Q: The target is Immunity protein 43 domain-containing protein, from Enterobacterales: MGFYYLSSMEWNGDLISFPDSKGRLFDFFIQDKGDGLFLQYTKPKGIAQENFSVERMKNADYLPAVTGIPIFSVRAKKILEMRIPGKINFYECVIDCKGNDNIFFMGKVNDYLPLISQSESLFRKLSDNRDVIFKPFFDYKEPFFIARDNTYRNYLVVSEEFVKICKEENIRMIDFLSC

The starting minibinder is: SKEERVRAELADGAELLREARDALEHFLANDAGDPAKVKHFVKFLRQTLSYIADRIQKALESPN

Modelled complex:
């Protein structure tokens, strides 16, 4: 079974930054904490790197963010809602690109699965005696589309079937890195 | 350092307060006449204030 990270060839996962990147966006989208009520009254605003063109922003279906929250165009959102219903909840945000505001959608992944093998992964101890993953090993036997690891929730992966859907639907500016 | 983390949380908190103020101005102009919407908005404000306070408190209590 194949496991893939989401990527964009042109960027190392830091194209979009949010002012609240380690705050309540992280809590809600990555840690699955809180009810997200603030998203009904505030619209998160991200900032694209200076060297990213307005034309590329206009044609993008996927944008990587510093926090590891996947960001999708309205086109990609509609496709994913149709093809994998219930797997991602979408929340509107605004991405500033060279002074121009662009509407995109942050994806909250609904599946948290035991994707990472505790016994086969390599861990390193920090100075405060915490274990962090040095080299993850993914080993999950059931079908899925897109999920975060239930223990190490910053790890977001997609299945071969998700990759197939993205290719069939011509989702632009999205790449997949085999785990 | 602890000082850098506290300064960062204060800066983040200030931004969240500005966003909540802007949301309040918009709410007052458009929705303030509906009691159910007022109750829902007040819950959002309480959550936002608690979040900011808790983050600053956690940063002040962290070791360094």
């Amino acid at each position: 079974m194949g496991f893939y990270y989401l990527s964009s060839m042109e960027w190392n996962g830091d194209l979009i930054s949010f002012p609240d990147s380690k705050g309540r966006l992280f809590d809600f989208f990555i840690q699955d904490k809180g009810d997200g009520l603030f998203l009904q009254y505030t619209k998160p605003k991200g900032i694209a790197q200076e060297n990213f063109s307005v034309e590329r922003m206009k044609n993008a279906d996927y944008l990587p963010a510093v926090t590891g929250i996947p960001i999708f165009s309205v086109r990609a959102k509609k496709i994913l809602e149709m093809r994998i219903p219930g797997k991602i909840n979408f929340y509107e945000c605004v991405i500033d690109c060279k002074g121009n505001d662009n509407i995109f959608f942050m994806g909250k992944v609904n599946d948290y699965l035991p994707l990472i093998s505790q016994s086969e992964s390599l861990f390193r101890k920090l100075s405060d005696n915490r274990d962090v993953i040095f080299k993850p090993f993914f080993d999950y036997k059931e079908p899925f589309f897109i999920a975060r690891d239930n223990t190490y929730r910053n790890y977001l992966v997609v299945s071969e079937e998700f990759v197939k859907i993205c290719k069939e639907e011509n989702i632009r500016m999205i790449d997949f890195l085999s785990c | 350092s602890k000082e850098e983390r506290v300064r960062a949380e204060l800066a983040d908190g200030a931004e969240l307060l500005r966003e909540a103020r802007d949301a309040l101005e918009h709410f007052l102009a458009n929705d303030a006449g509906d009691p159910a919407k007022v109750k829902h908005f007040v819950k959002f404000l309480r959550q936002t204030l608690s979040y900011i306070a808790d983050r600053i408190q956690k940063a002040l209590e962290s070791p360094n």

A: All structures and effects here are computed rather than measured, with each outcome drawn from comparing predicted interfaces.

Q: Binder Tyr51, on helix 2, lies against target Gly23 and Arg24 and hydrogen-bonds to their backbone. Is the Tyr51 to Asn variant predicted to bind more tightly or more loosely than the start?

A: More loosely, so the start remains the reference. Asn51 only grazes target Arg24, probably being too short to replace the ring and its hydroxyl.

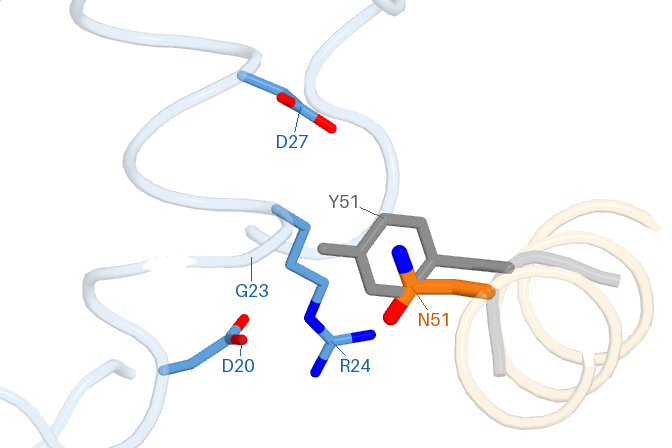
Tyr51 to Asn, with the old side chain gray, the new one orange, and target Asp20, Gly23, Arg24 and Asp27 blue. Only one of the repeated predictions is pictured each time, with dashes for its possible hydrogen bonds; the text counts only contacts that most of the models share.

Q: Binder Glu15, on helix 1, has no steady target contact. Is Glu15 to Phe beneficial, detrimental or neutral?

A: Neutral in the prediction, so the reference stays. The ring meets target Pro19, and binder Glu19 gains contact with target Thr42, but these additions seem to count for little.

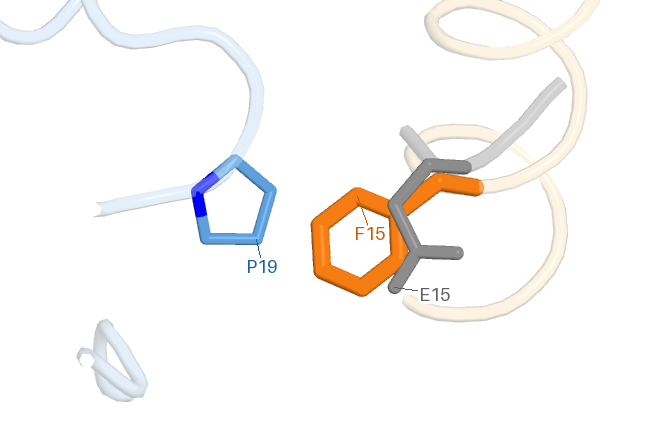
Glu15 to Phe, with target Pro19.

Q: Binder His40, on helix 2, touches target Leu37 and Tyr41 and hydrogen-bonds to the latter. Quick check on His40 to Val: gain, loss or wash?

A: A predicted gain, making this the reference. Valine keeps both neighbors without the hydrogen bond, which suggests that a smaller side chain fits here more easily.

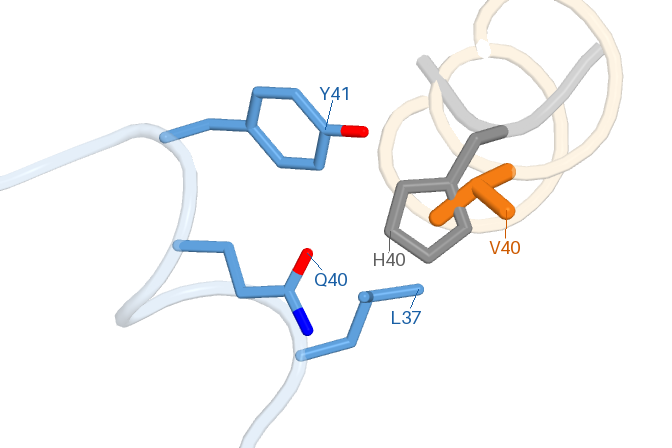
His40 to Val, with target Leu37, Gln40 and Tyr41.

Q: On binder helix 2, Lys43 forms a salt bridge and Gln47 a hydrogen bond with target Asp35, and both touch target Leu37. Binder Arg55 pairs with target Asp20. Do Lys43 to Tyr, Gln47 to Glu and Arg55 to His together enhance predicted affinity?

A: No, it is expected to fall sharply. Tyr43 still touches target Leu37 and His55 meets target Lys22, but both salt bridges vanish, and Glu47 puts negative charge beside target Asp35. Hydrogen bonds to target Arg24 also go, despite new contacts elsewhere. Poor charge matching is a plausible cause, though no substitution is isolated.

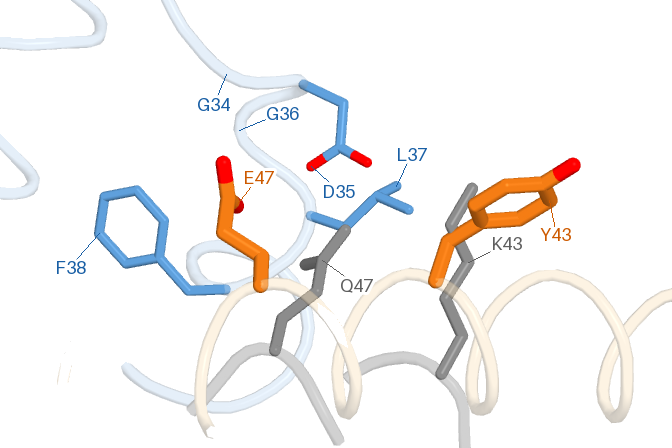
Gln47 to Glu and Lys43 to Tyr, with target Asp35, Leu37 and Phe38.

Q: Binder Leu16 grazes target Asp20 and Arg24, binder Glu19 brushes target Thr42, and binder Phe44 nestles among target Leu37, Phe38, Tyr41 and Thr42. Would Leu16 to Val, Glu19 to Trp and Phe44 to Tyr make the binder better?

A: Probably not; it looks worse. Val16 contacts target Arg24 and Trp19 reaches target Thr42 and Lys43, but Tyr44 loses target Thr42, and binder Arg55 loses its salt bridge. The added hydroxyl may suit that largely nonpolar patch poorly, though the other substitutions could be responsible.

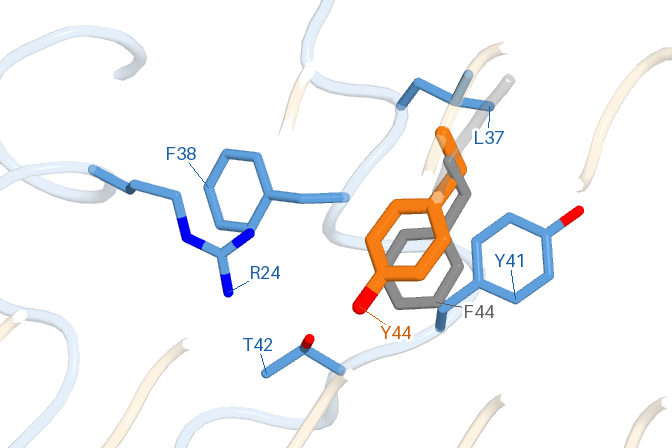
Phe44 to Tyr, with target Leu37, Phe38, Tyr41 and Thr42.

Q: Binder Glu19 and Lys37 lightly touch target Thr42 and Tyr41, respectively. Binder Phe41 rests against that tyrosine and makes a backbone hydrogen bond to it. With Glu19 to Ile, Lys37 to Met and Phe41 to Gln, is modelled binding tighter or looser?

A: Far looser, and the prediction cannot place the binder reliably. Losing the aromatic contact with target Tyr41 may matter, but the three effects cannot be separated.

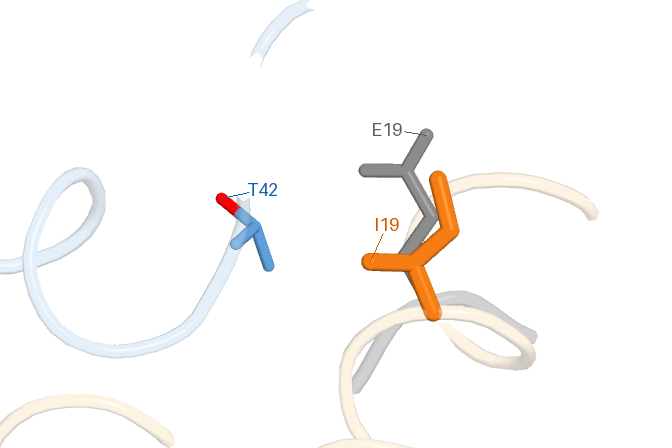
Glu19 to Ile, overlaid on the reference pose, with target Thr42.

Q: Binder Thr48, on helix 2, hydrogen-bonds to target Arg24. Which label fits Thr48 to Gln: beneficial, detrimental or neutral?

A: Detrimental, as computed. Glutamine keeps the bond, and binder Glu19 settles against target Thr42, so the contacts do not explain the loss.

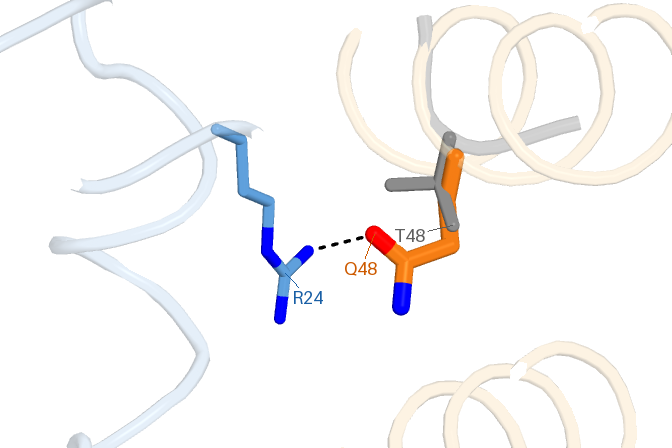
Thr48 to Gln, with target Arg24.

Q: Binder Glu15 and Arg21, on helix 1, lack steady target contacts, while Val40 touches target Leu37 and Tyr41. Glu15 to Phe, Arg21 to Lys and Val40 to Asn together: gain, loss or wash?

A: A predicted gain, and all three enter the reference. Asn40 hydrogen-bonds to target Gln40 and Tyr41, Phe15 meets target Asp20, and Lys21 finds no steady partner. Binder Glu19 gains contact with target Thr42, while binder Arg55 loses its salt bridge. Since Phe15 alone is neutral in the starting design, the new hydrogen bonds are a plausible explanation, but an unproven one.

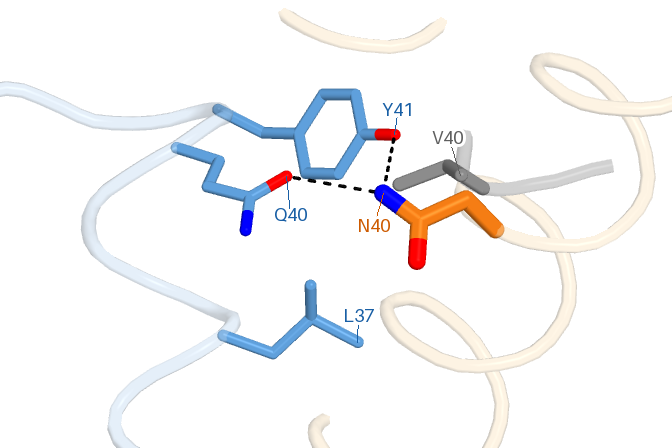
Val40 to Asn, with target Leu37, Gln40 and Tyr41.

Q: Binder Phe44, on helix 2, still sits among target Leu37, Phe38, Tyr41 and Thr42. Does Phe44 to Arg enhance predicted affinity over the reference?

A: No, computed affinity is greatly diminished. No dependable bound arrangement emerges, probably because a charged side chain is a poor replacement for a ring on this hydrophobic surface.

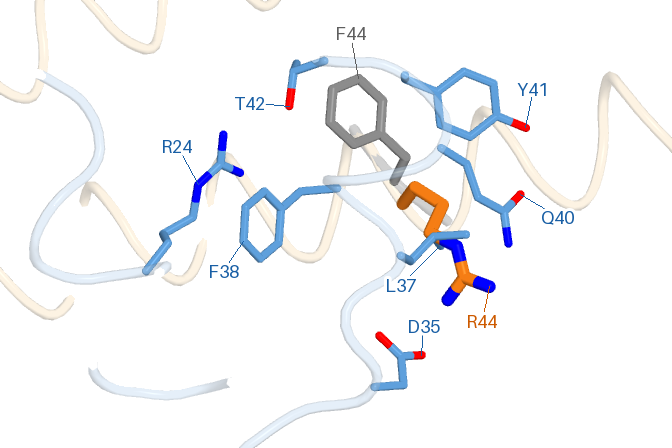
Phe44 to Arg, overlaid on the reference pose, with target Leu37, Phe38, Tyr41 and Thr42.

Q: Binder Asn40 bonds to target Gln40 and Tyr41, binder Phe41 leans on that tyrosine, and binder Phe44 covers the adjoining patch. Would Asn40 to Val, Phe41 to Arg and Phe44 to Lys improve the design?

A: Probably not; it looks far worse, and its placement is uncertain. Valine is tolerated at position 40 in an earlier reference, so suspicion falls on trading two rings for positive charges.

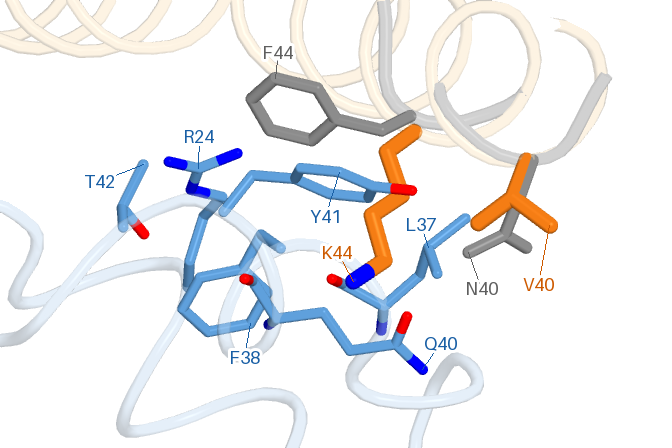
Phe44 to Lys and Asn40 to Val, overlaid on the reference pose, with target Leu37, Phe38, Gln40 and Tyr41.

Q: Phe44 to Trp enlarges the binder ring facing target Leu37, Phe38, Tyr41 and Thr42. Is predicted binding tighter or looser?

A: Much looser, with no trustworthy modelled complex. Being aromatic is apparently not enough, and tryptophan may be too bulky for the space.

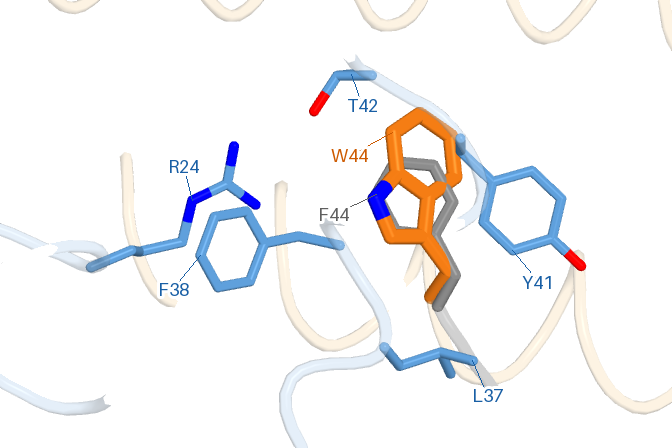
Phe44 to Trp, with target Leu37, Phe38, Tyr41 and Thr42.

Q: In the current reference, binder Glu19, on helix 1, forms a salt bridge with target Arg24 and touches target Thr42. Is Glu19 to His beneficial, detrimental or neutral?

A: Strongly detrimental in the prediction. His19 loses the bridge and only skims target Thr42, which binder Phe44 no longer contacts. A mostly uncharged ring probably cannot replace the carboxylate as a partner for arginine.

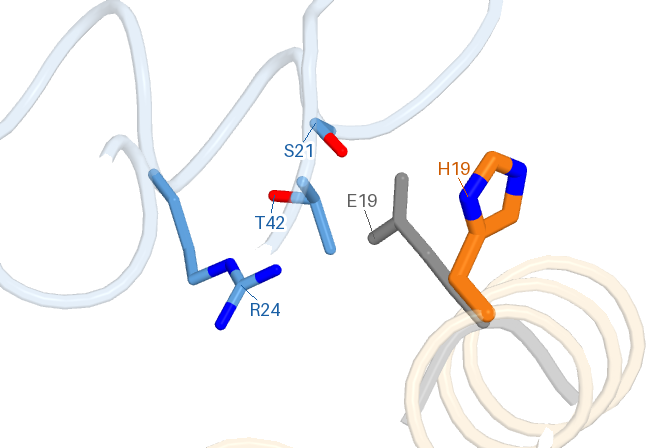
Glu19 to His, with target Ser21, Arg24 and Thr42.

Q: Back at the binder ring that contacts target Leu37, Phe38, Tyr41 and Thr42, is Phe44 to Val a gain, a loss or a wash?

A: A large predicted loss, leaving the binding position unresolved. Valine is hydrophobic but probably too short to span the patch.

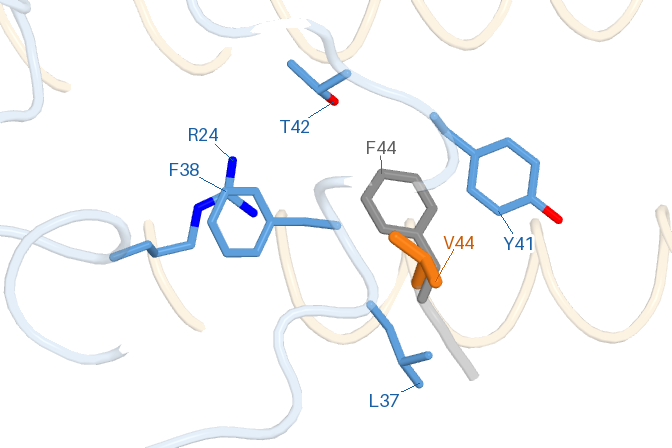
Phe44 to Val, with target Leu37, Phe38, Tyr41 and Thr42.

Q: Binder Ala23, on helix 1, just reaches target Tyr41. Does the Ala23 to Met variant show enhanced predicted affinity?

A: No, it is expected to be much weaker. Methionine makes fuller contact with target Tyr41, so the contacts alone do not explain this. Its bulk may crowd the interface or the binder's own helices.

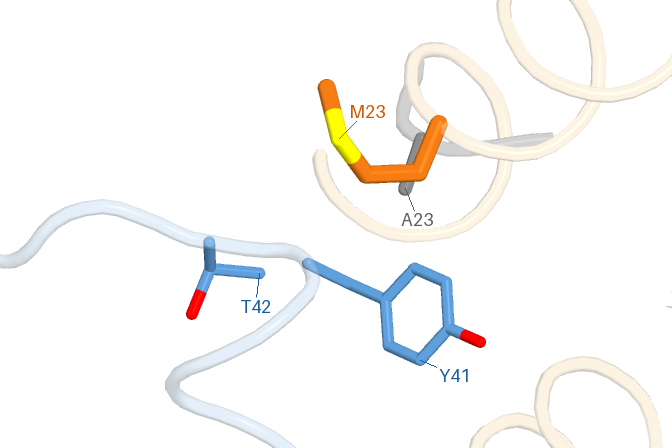
Ala23 to Met, with target Tyr41 and Thr42.

Q: Binder Asp12, on helix 1, has no lasting target contact. Would Asp12 to Leu make the binder better?

A: Probably, yes, and it becomes the reference. Leu12 rests against target Asp20, and binder Phe15 meets target Pro19. Binder Tyr51 gains a hydrogen bond to target Asp27, and binder Arg55 one to the backbone of target Lys22. Replacing a negative charge near target Asp20 with a nonpolar surface may help this end settle.

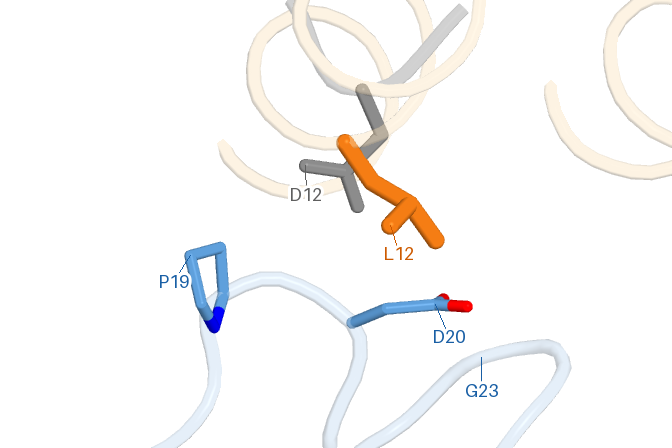
Asp12 to Leu, with target Pro19, Asp20 and Gly23.

Q: Which design ranks best overall?

A: The one carrying Asp12 to Leu, Glu15 to Phe, Arg21 to Lys and His40 to Asn. It is predicted to be far better than the start, with a confidently modelled interface: SKEERVRAELALGAFLLREAKDALEHFLANDAGDPAKVKNFVKFLRQTLSYIADRIQKALESPN

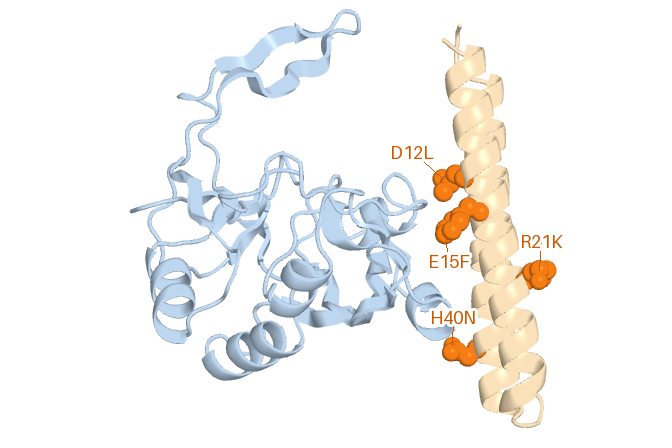
The final complex, with the target pale blue, the binder pale orange and side chains that differ from the start as orange spheres.

Q: What does this target want from a binder?

A: The predictions favor phenylalanine at binder position 44, against target Leu37, Phe38, Tyr41 and Thr42. Around target Tyr41, they favor a small binder Ala23, a compact residue such as Asn or Val at 40, and probably Phe41, whose role is not isolated.

Among polar contacts, they favor acidic binder Glu19 and short, hydrogen-bonding Thr48 facing target Arg24, with binder Tyr51 reaching the neighboring backbone. Binder Lys43 and Gln47 appear to suit target Asp35. Near target Pro19 and Asp20, nonpolar binder Leu12 helps, while Phe15 adds contact without a clear benefit of its own.

They disfavor charged, smaller or bulkier replacements for binder Phe44, bulk at 23, shortening Tyr51, losing the Glu19 salt bridge and, more tentatively, placing negative charge beside target Asp20 or Asp35.